Side chains at a minibinder's interface with a phosphatase

How can a small helical protein hold a surface where oily side chains lie among charges, amides and exposed backbone, much of it on loops? Covering the oily parts is favorable, but every polar group stripped of water needs a new partner. That is the problem posed by this site on the DSP-PTPase phosphatase fused to NAD+ kinase domain-containing protein from Pseudomonadota.

Target sequence: MSTSLSTYLCTAFLGLSTALCTSLSTHAYAQNTQNAQNIDAPNVVPITAQLTTSGQPTAKALESLSAQGYEAVIYLAPPHVSDAVREENIIVGRQNMLFVNIPIVFNKPAVSDYETFAAILQGLGNKKVLVHCQVNMRASTMVFLYRVVVGKEDPSIAYESVSKVWTPSGPWKQLMLDVLQKHKISFEPY

Starting minibinder, 64 residues: MSLLNKTPKEMMSMVKKLKTLKEYEEYDKELMKFMNKFPDKILAIAKVISEFYKRYLKALKAAR

Predicted starting complex, target first:
């Protein structure tokens, strides 16, 4: 026979925990956003405490990623471009981080590139991830699509991280429209 | 307008002269052509790209 006192104690505790969790979540977001600004790369955009997009980091910036809590790098440009850091996989790997390259030729993005990207990023769970390419055009667009399709975020809010970098056009605008339409999401990129 | 034979300094000078949305749209198309033809030069023009899209986004917002 359960006691009425046990029921009341659980209810009161849950009420207090809910209020406390809300306050802690707000402070954690603010601190984590500030910490993600320390990458020497073009067009760095912090998304959450666990997700940042950028262009190509310097070799020195790559060497410091684990010290900043990063656990993975997803590189979205072809590895043979001359401005890539040739040993990036070694630099990242010896810090006990995961390195993944999804080589996307800039004028030939495909829905399958997004699907591969989304599967890998989703599989990383709560790990701290840097997603980058040469100048953040590819990375900002792919992370936007992930946030909207997988994360179920409001597209008009999530798109602000793209518009900090560029206004996608040509095959990249078409990729965004194709992915959003496939998932029945209404949004017109501007 | 063509960017294919321009230096980054020349590209930046052209960005600073853009005024109308049609001019921004034309520059955007030429920038895409440049990046497609010279993928090894994309990082070298990162500052041109950033300044261009800063101005283009401002012009787009003003027109809405």
């Amino acid at each position: 026979m359960s006691t009425s006192l046990s029921t009341y104690l659980c209810t009161a505790f849950l009420g207090l925990s809910t209020a406390l969790c809300t306050s802690l979540s707000t402070h954690a977001y603010a601190q984590n956003t500030q910490n993600a600004q320390n990458i020497d790369a073009p067009n760095v955009v912090p998304i959450t405490a666990q997700l940042t997009t950028s262009g190509q980091p310097t070799a020195k910036a790559l060497e410091s990623l684990s010290a900043q809590g990063y656990e993975a790098v997803i590189y979205l440009a072809p590895p043979h471009v001359s401005d890539a850091v040739r040993e990036e996989n070694i630099i990242v790997g010896r810090q006990n981080m995961l390195f993944v390259n999804i080589p996307i030729v800039f004028n030939k993005p495909a829905v399958s590139d997004y699907e591969t990207f989304a599967a890998i990023l989703q599989g990383l769970g709560n790990k701290k991830v840097l997603v980058h390419c040469q100048v953040n055009m590819r990375a900002s667009t792919m992370v936007f699509l992930y946030r909207v399709v997988v994360g179920k975020e409001d597209p008009s809010i999530a798109y602000e991280s793209v518009s900090k970098v560029w206004t996608p056009s040509g095959p990249w605008k078409q990729l965004m429209l194709d992915v959003l339409q496939k998932h029945k999401i209404s949004f017109e990129p501007y | 307008m063509s960017l294919l034979n321009k230096t980054p300094k020349e590209m930046m000078s052209m960005v600073k002269k853009l005024k109308t949305l049609k001019e921004y749209e034309e520059y955007d198309k030429e920038l895409m052509k440049f990046m497609n033809k010279f993928p090894d030069k994309i990082l070298a023009i990162a500052k041109v790209i950033s300044e261009f899209y800063k101005r283009y986004l401002k012009a787009l917002k003003a027109a809405r």

All structures and binding outcomes here are computed, not measured. The binder meets the target mainly through its second and third helices, and each design is built from, and compared with, the best design so far.

Q: What does E25K, a charge reversal on the binder's second helix, do?

A: Computed binding goes up sharply. Neither the glutamate nor the lysine holds a steady contact with the target, so contacts do not explain the gain. Longer-range electrostatics or an effect on the binder's own helix may contribute. E25K is carried forward.

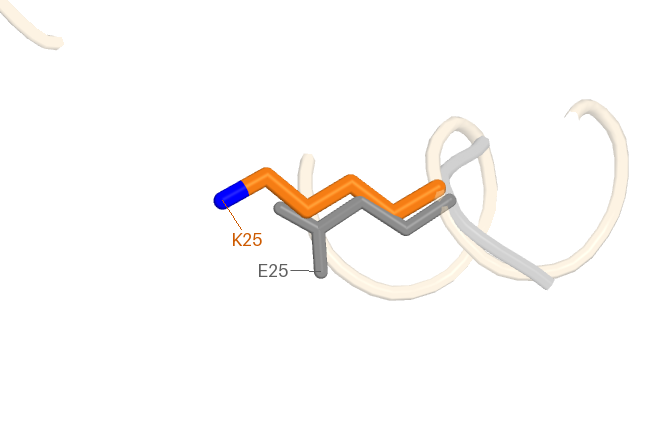
E25K, with the old side chain gray and the new one orange; target residues, blue in these close-ups, are too distant to appear here. These views use one predicted model apiece and draw its polar contacts as dashes; the description keeps to bonds found in a majority of the models.

Q: Further along that helix, how does N36H fare?

A: Predicted affinity is far lower. N36 rests against target N107, whereas the histidine, in a different binding pose, hydrogen-bonds to the backbone of target N101 and touches I102. The larger ring may fit the original site poorly.

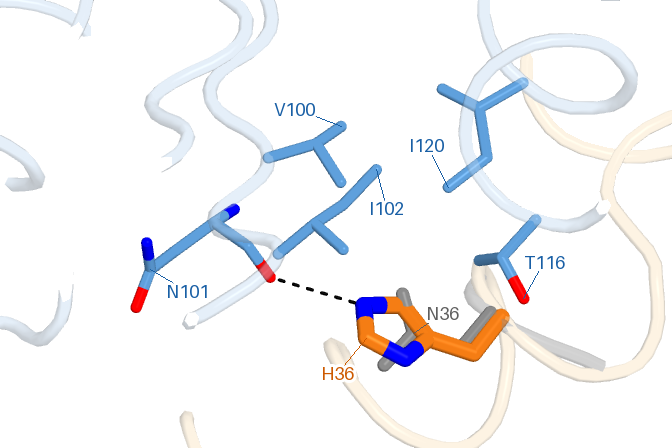
N36H with target N101 and I102, the old binder overlaid on the new pose.

Q: What if the neighboring methionine becomes an acid, M35D?

A: Computed binding drops steeply. M35 lies against target F106 and M137, and with aspartate the binder cannot be placed reliably. A short, charged side chain probably fails to cover this hydrophobic patch and is costly to bury there.

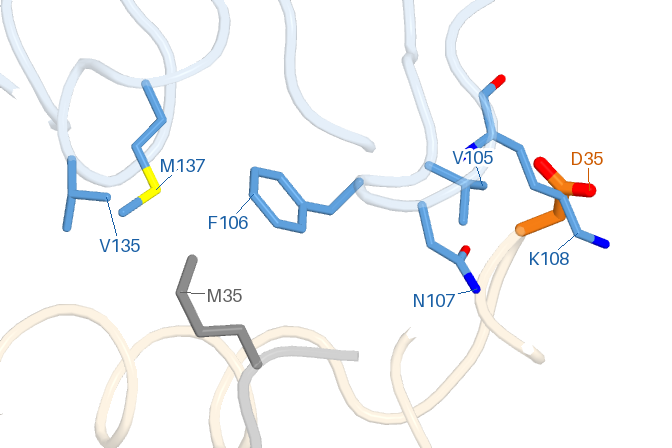
M35D overlaid on the earlier pose, near target F106, V135 and M137.

Q: On the third helix, what follows from L43R?

A: Predicted affinity is about the same, and leucine stays. Both side chains lie against target P42 and D83. Arginine adds a hydrogen bond to the backbone of target Q56, while the bond from the binder's backbone to D83 disappears, apparently an even trade.

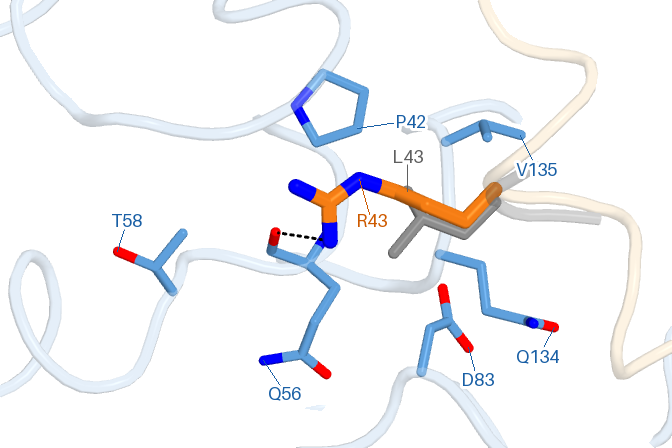
L43R with target P42, Q56 and D83.

Q: Near the start of that helix, what does the longer, neutral side chain of D40Q bring?

A: It brings much lower predicted affinity. D40 sits against target S82, hydrogen-bonding through its own backbone and also to the serine's backbone. Glutamine finds no lasting partner, the pose shifts, and binder L43 loses its contact with target P42 and its bond to D83. The aspartate seems to help position this end of the helix.

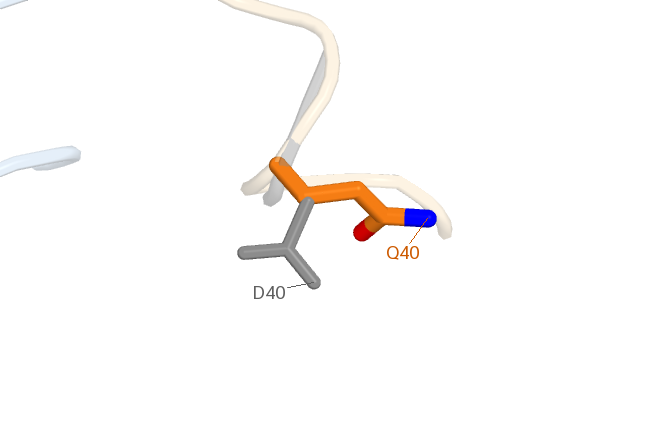
D40Q with the old binder overlaid on the new pose and no target residue near enough to draw.

Q: Back on the second helix, how does a small hydrophobic residue do, in N36V?

A: Computed binding goes far down. Where asparagine meets target N107, the valine design has no dependable pose. Valine removes polarity and branches close to the backbone, which helices tend to disfavor; either could matter.

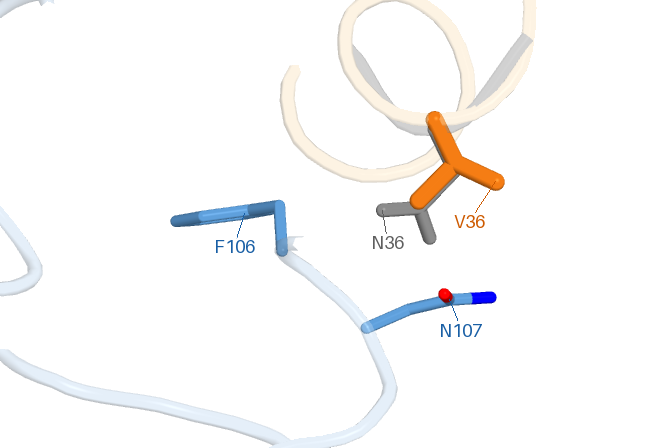
N36V overlaid on the earlier pose, beside target F106 and N107.

Q: And with one more carbon, N36I?

A: Again predicted affinity is much lower, and the binder's placement is uncertain. Extra hydrophobic surface does not appear to replace asparagine's fit against target N107, even with F106 nearby.

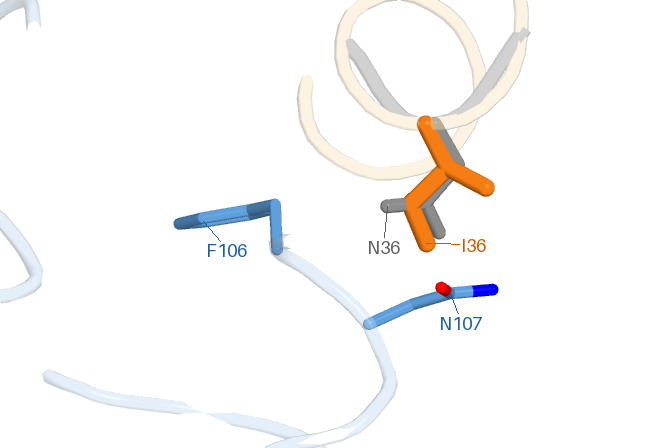
N36I overlaid on the earlier pose, with target F106 and N107.

Q: What happens with an acid at the same position, N36D?

A: Predicted affinity is higher, and N36D joins E25K in the best design so far. Aspartate lies against target N107 just as asparagine does. It keeps the compact, polar shape that histidine, valine and isoleucine lack, which plausibly preserves the fit. The charge may supply the gain, but the unchanged contact does not show how.

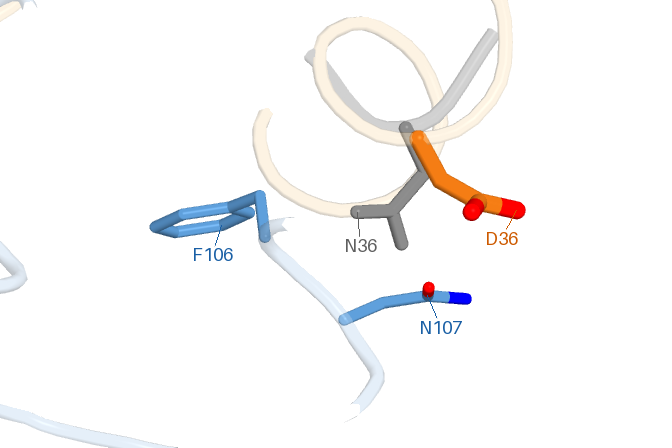
N36D beside target F106 and N107.

Q: Late in the third helix, what is the effect of removing a ring with Y56S?

A: Computed binding hardly moves, and tyrosine is retained. Y56 leans on target T167, which serine only grazes, and binder Y53 also loses its contact with T167. That packing appears dispensable.

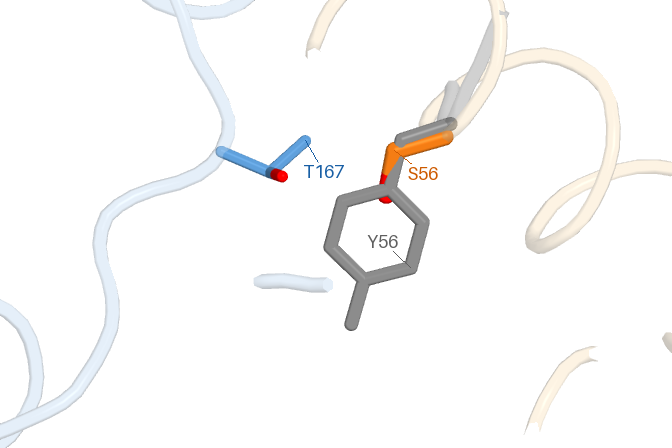
Y56S beside target T167.

Q: What about the opposite change in the middle of the helix, S50Y?

A: Here computed binding falls a long way. S50 hydrogen-bonds to target N43, and with tyrosine no convincing complex emerges. Both residues carry a hydroxyl, but tyrosine holds it much farther out, on a ring that probably crowds this spot.

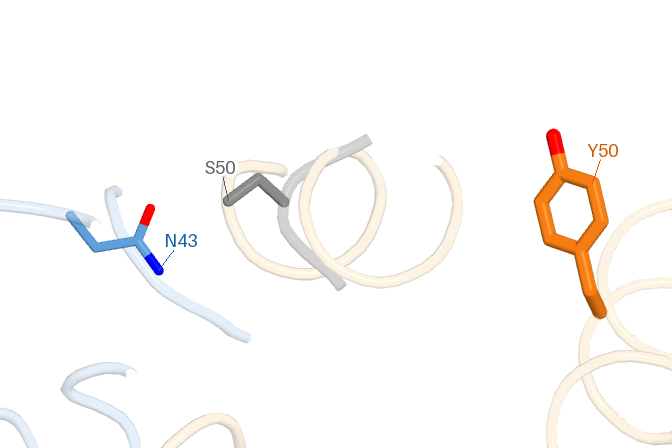
S50Y overlaid on the earlier pose, beside target N43.

Q: Next door, I49V trims away a single carbon. What results?

A: Predicted affinity is essentially unchanged, so isoleucine remains. I49 contacts target V135 and M137, while valine just brushes M137. Binder L43 meanwhile gains a contact with target Q56, which may offset the loss.

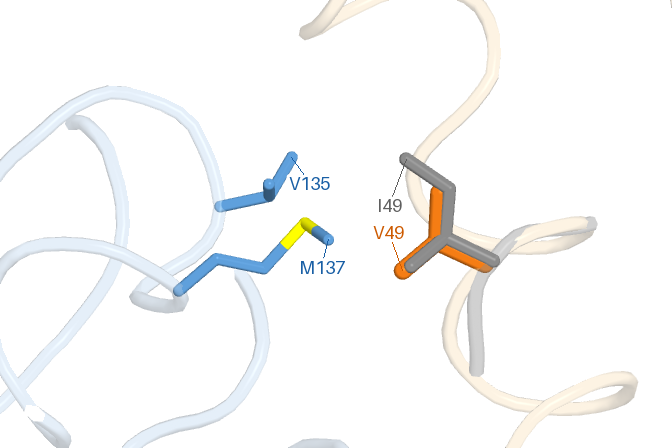
I49V with target V135 and M137.

Q: Toward the end of the third helix, how does the polar change L57Q compare?

A: Computed binding holds level, and the change is not kept. Leucine touches target S163 and Y190; glutamine keeps S163 and hydrogen-bonds to target T167. Binder L60 and K61 also let go of Y190, so the new bond may be compensating for lost packing.

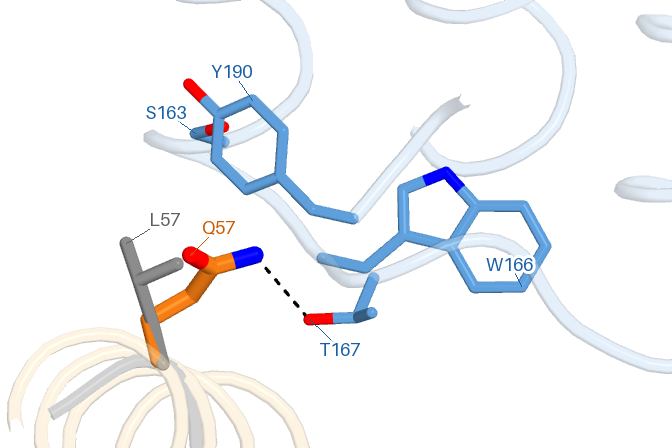
L57Q with target S163, T167 and Y190.

Q: What does D40L do, placing a hydrophobic side chain early in the third helix?

A: Predicted affinity is far lower. Leucine touches target V81 and S82, and its backbone still bonds to S82, but its side chain cannot make aspartate's hydrogen bond to the serine's backbone. At the far end, binder L57, L60 and K61 lose target Y190. Together with D40Q, this suggests that the site favors a short, charged hydrogen-bond acceptor.

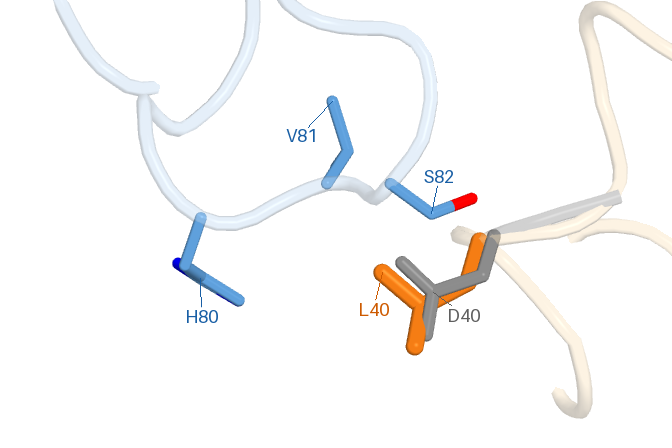
D40L with target H80, V81 and S82.

Q: One residue earlier, what comes of P39N?

A: Computed binding goes down heavily. The backbone of P39 hydrogen-bonds to target Q134, while the asparagine design lacks a trustworthy pose. Asparagine has a backbone carbonyl too, so the likelier loss is proline's rigidity, which may shape the start of the helix.

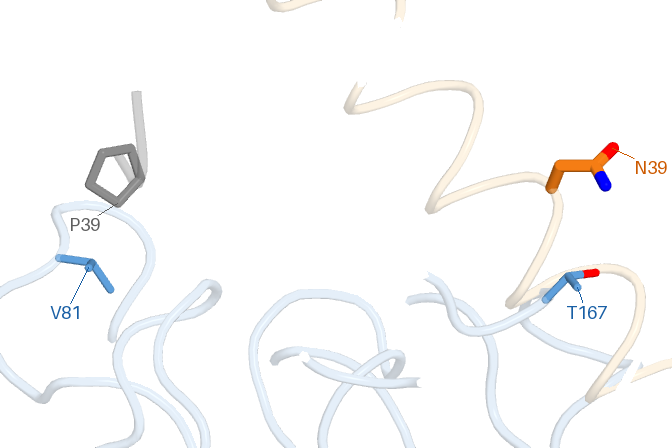
P39N overlaid on the earlier pose, with target V81 and T167.

Q: How does lysine behave on the third helix, in L43K?

A: There is little difference in predicted affinity, and leucine stays. Lysine preserves the packing against target P42 and D83 and the backbone bond to D83, and adds a bond to the backbone of target Q56. As with arginine, its long carbon stem probably stands in for leucine, and the extra bond brings no evident benefit.

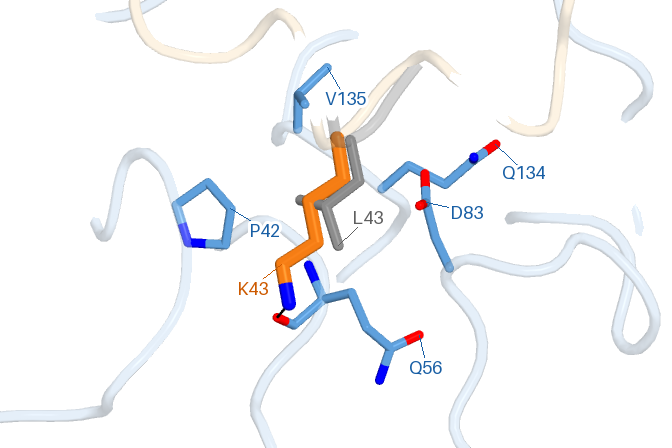
L43K with target P42, Q56 and D83.

Q: What happens when an aromatic ring on that helix is enlarged, Y53W?

A: The result is much lower predicted affinity. Tyrosine lies against target M137, W166 and T167, and tryptophan keeps only W166 and T167. Binder I49, Y56 and L57 also lose target M137, T167 and Y190, respectively. The bigger ring may prop the helix away from the surface.

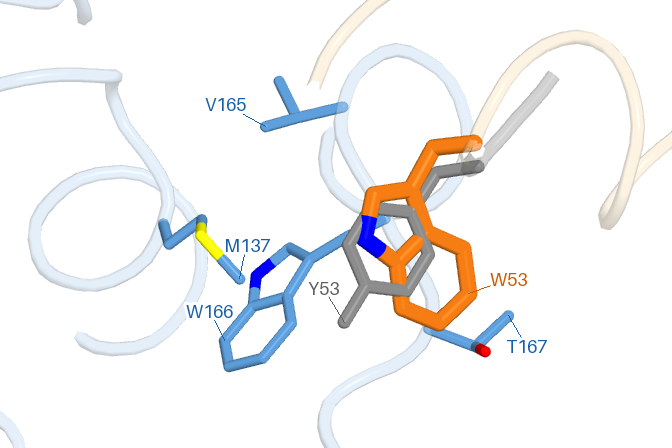
Y53W with target M137, W166 and T167.

Q: What does a positive charge do in the first turn of the third helix, with I42K?

A: Computed binding goes down by a wide margin. Isoleucine rests on target Q134 and V135. Lysine keeps Q134, exchanges V135 for target F106, and brings its charge close to target R138. Repulsion and the lost hydrophobic fit are both plausible causes.

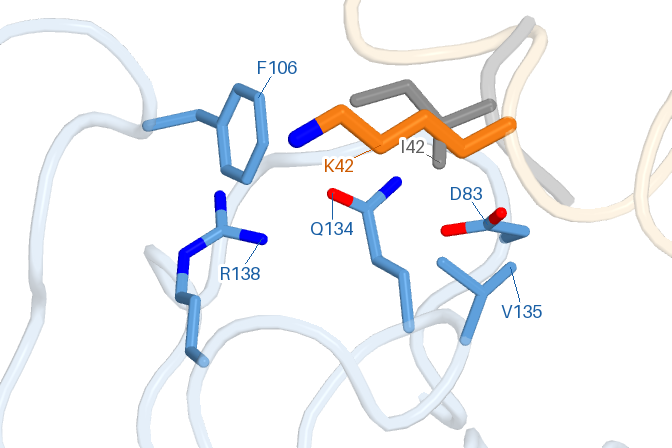
I42K with target F106, Q134, V135 and R138.

The best design overall is E25K+N36D, with a confidently modelled interface and far higher predicted affinity than the start.

Its sequence: MSLLNKTPKEMMSMVKKLKTLKEYKEYDKELMKFMDKFPDKILAIAKVISEFYKRYLKALKAAR

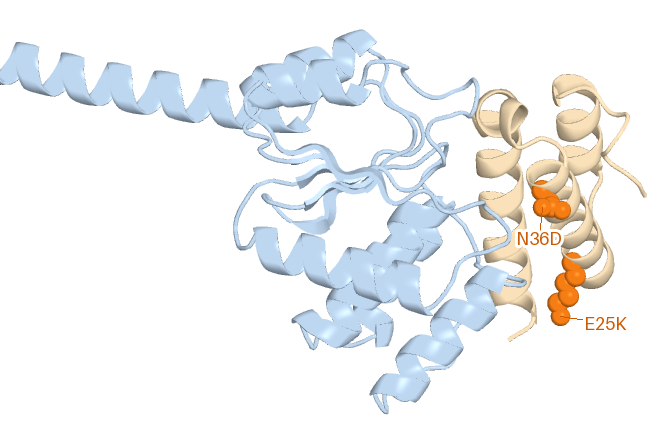
The whole final complex, target pale blue and binder pale orange, with the side chains of binder K25 and D36 as orange spheres.

For this target, the predictions favor closely fitted hydrophobic side chains at the center: binder M35 against target F106 and M137, binder I42 against target Q134 and V135, and binder Y53 against target M137 and W166. Around them they favor short polar residues, with binder D36 beside target N107, D40 bonded to target S82, and S50 bonded to target N43. They also prefer proline at binder position 39 and lysine over glutamate at 25, although the lysine has no steady partner.

Binder positions 43, 49, 56 and 57 tolerate the changes tried, without computed gain. What the predictions disfavor is an acid on the hydrophobic patch, a positive charge near target R138, larger aromatic side chains at binder positions 50 and 53, and longer, bulkier or hydrophobic replacements at 36 and 40.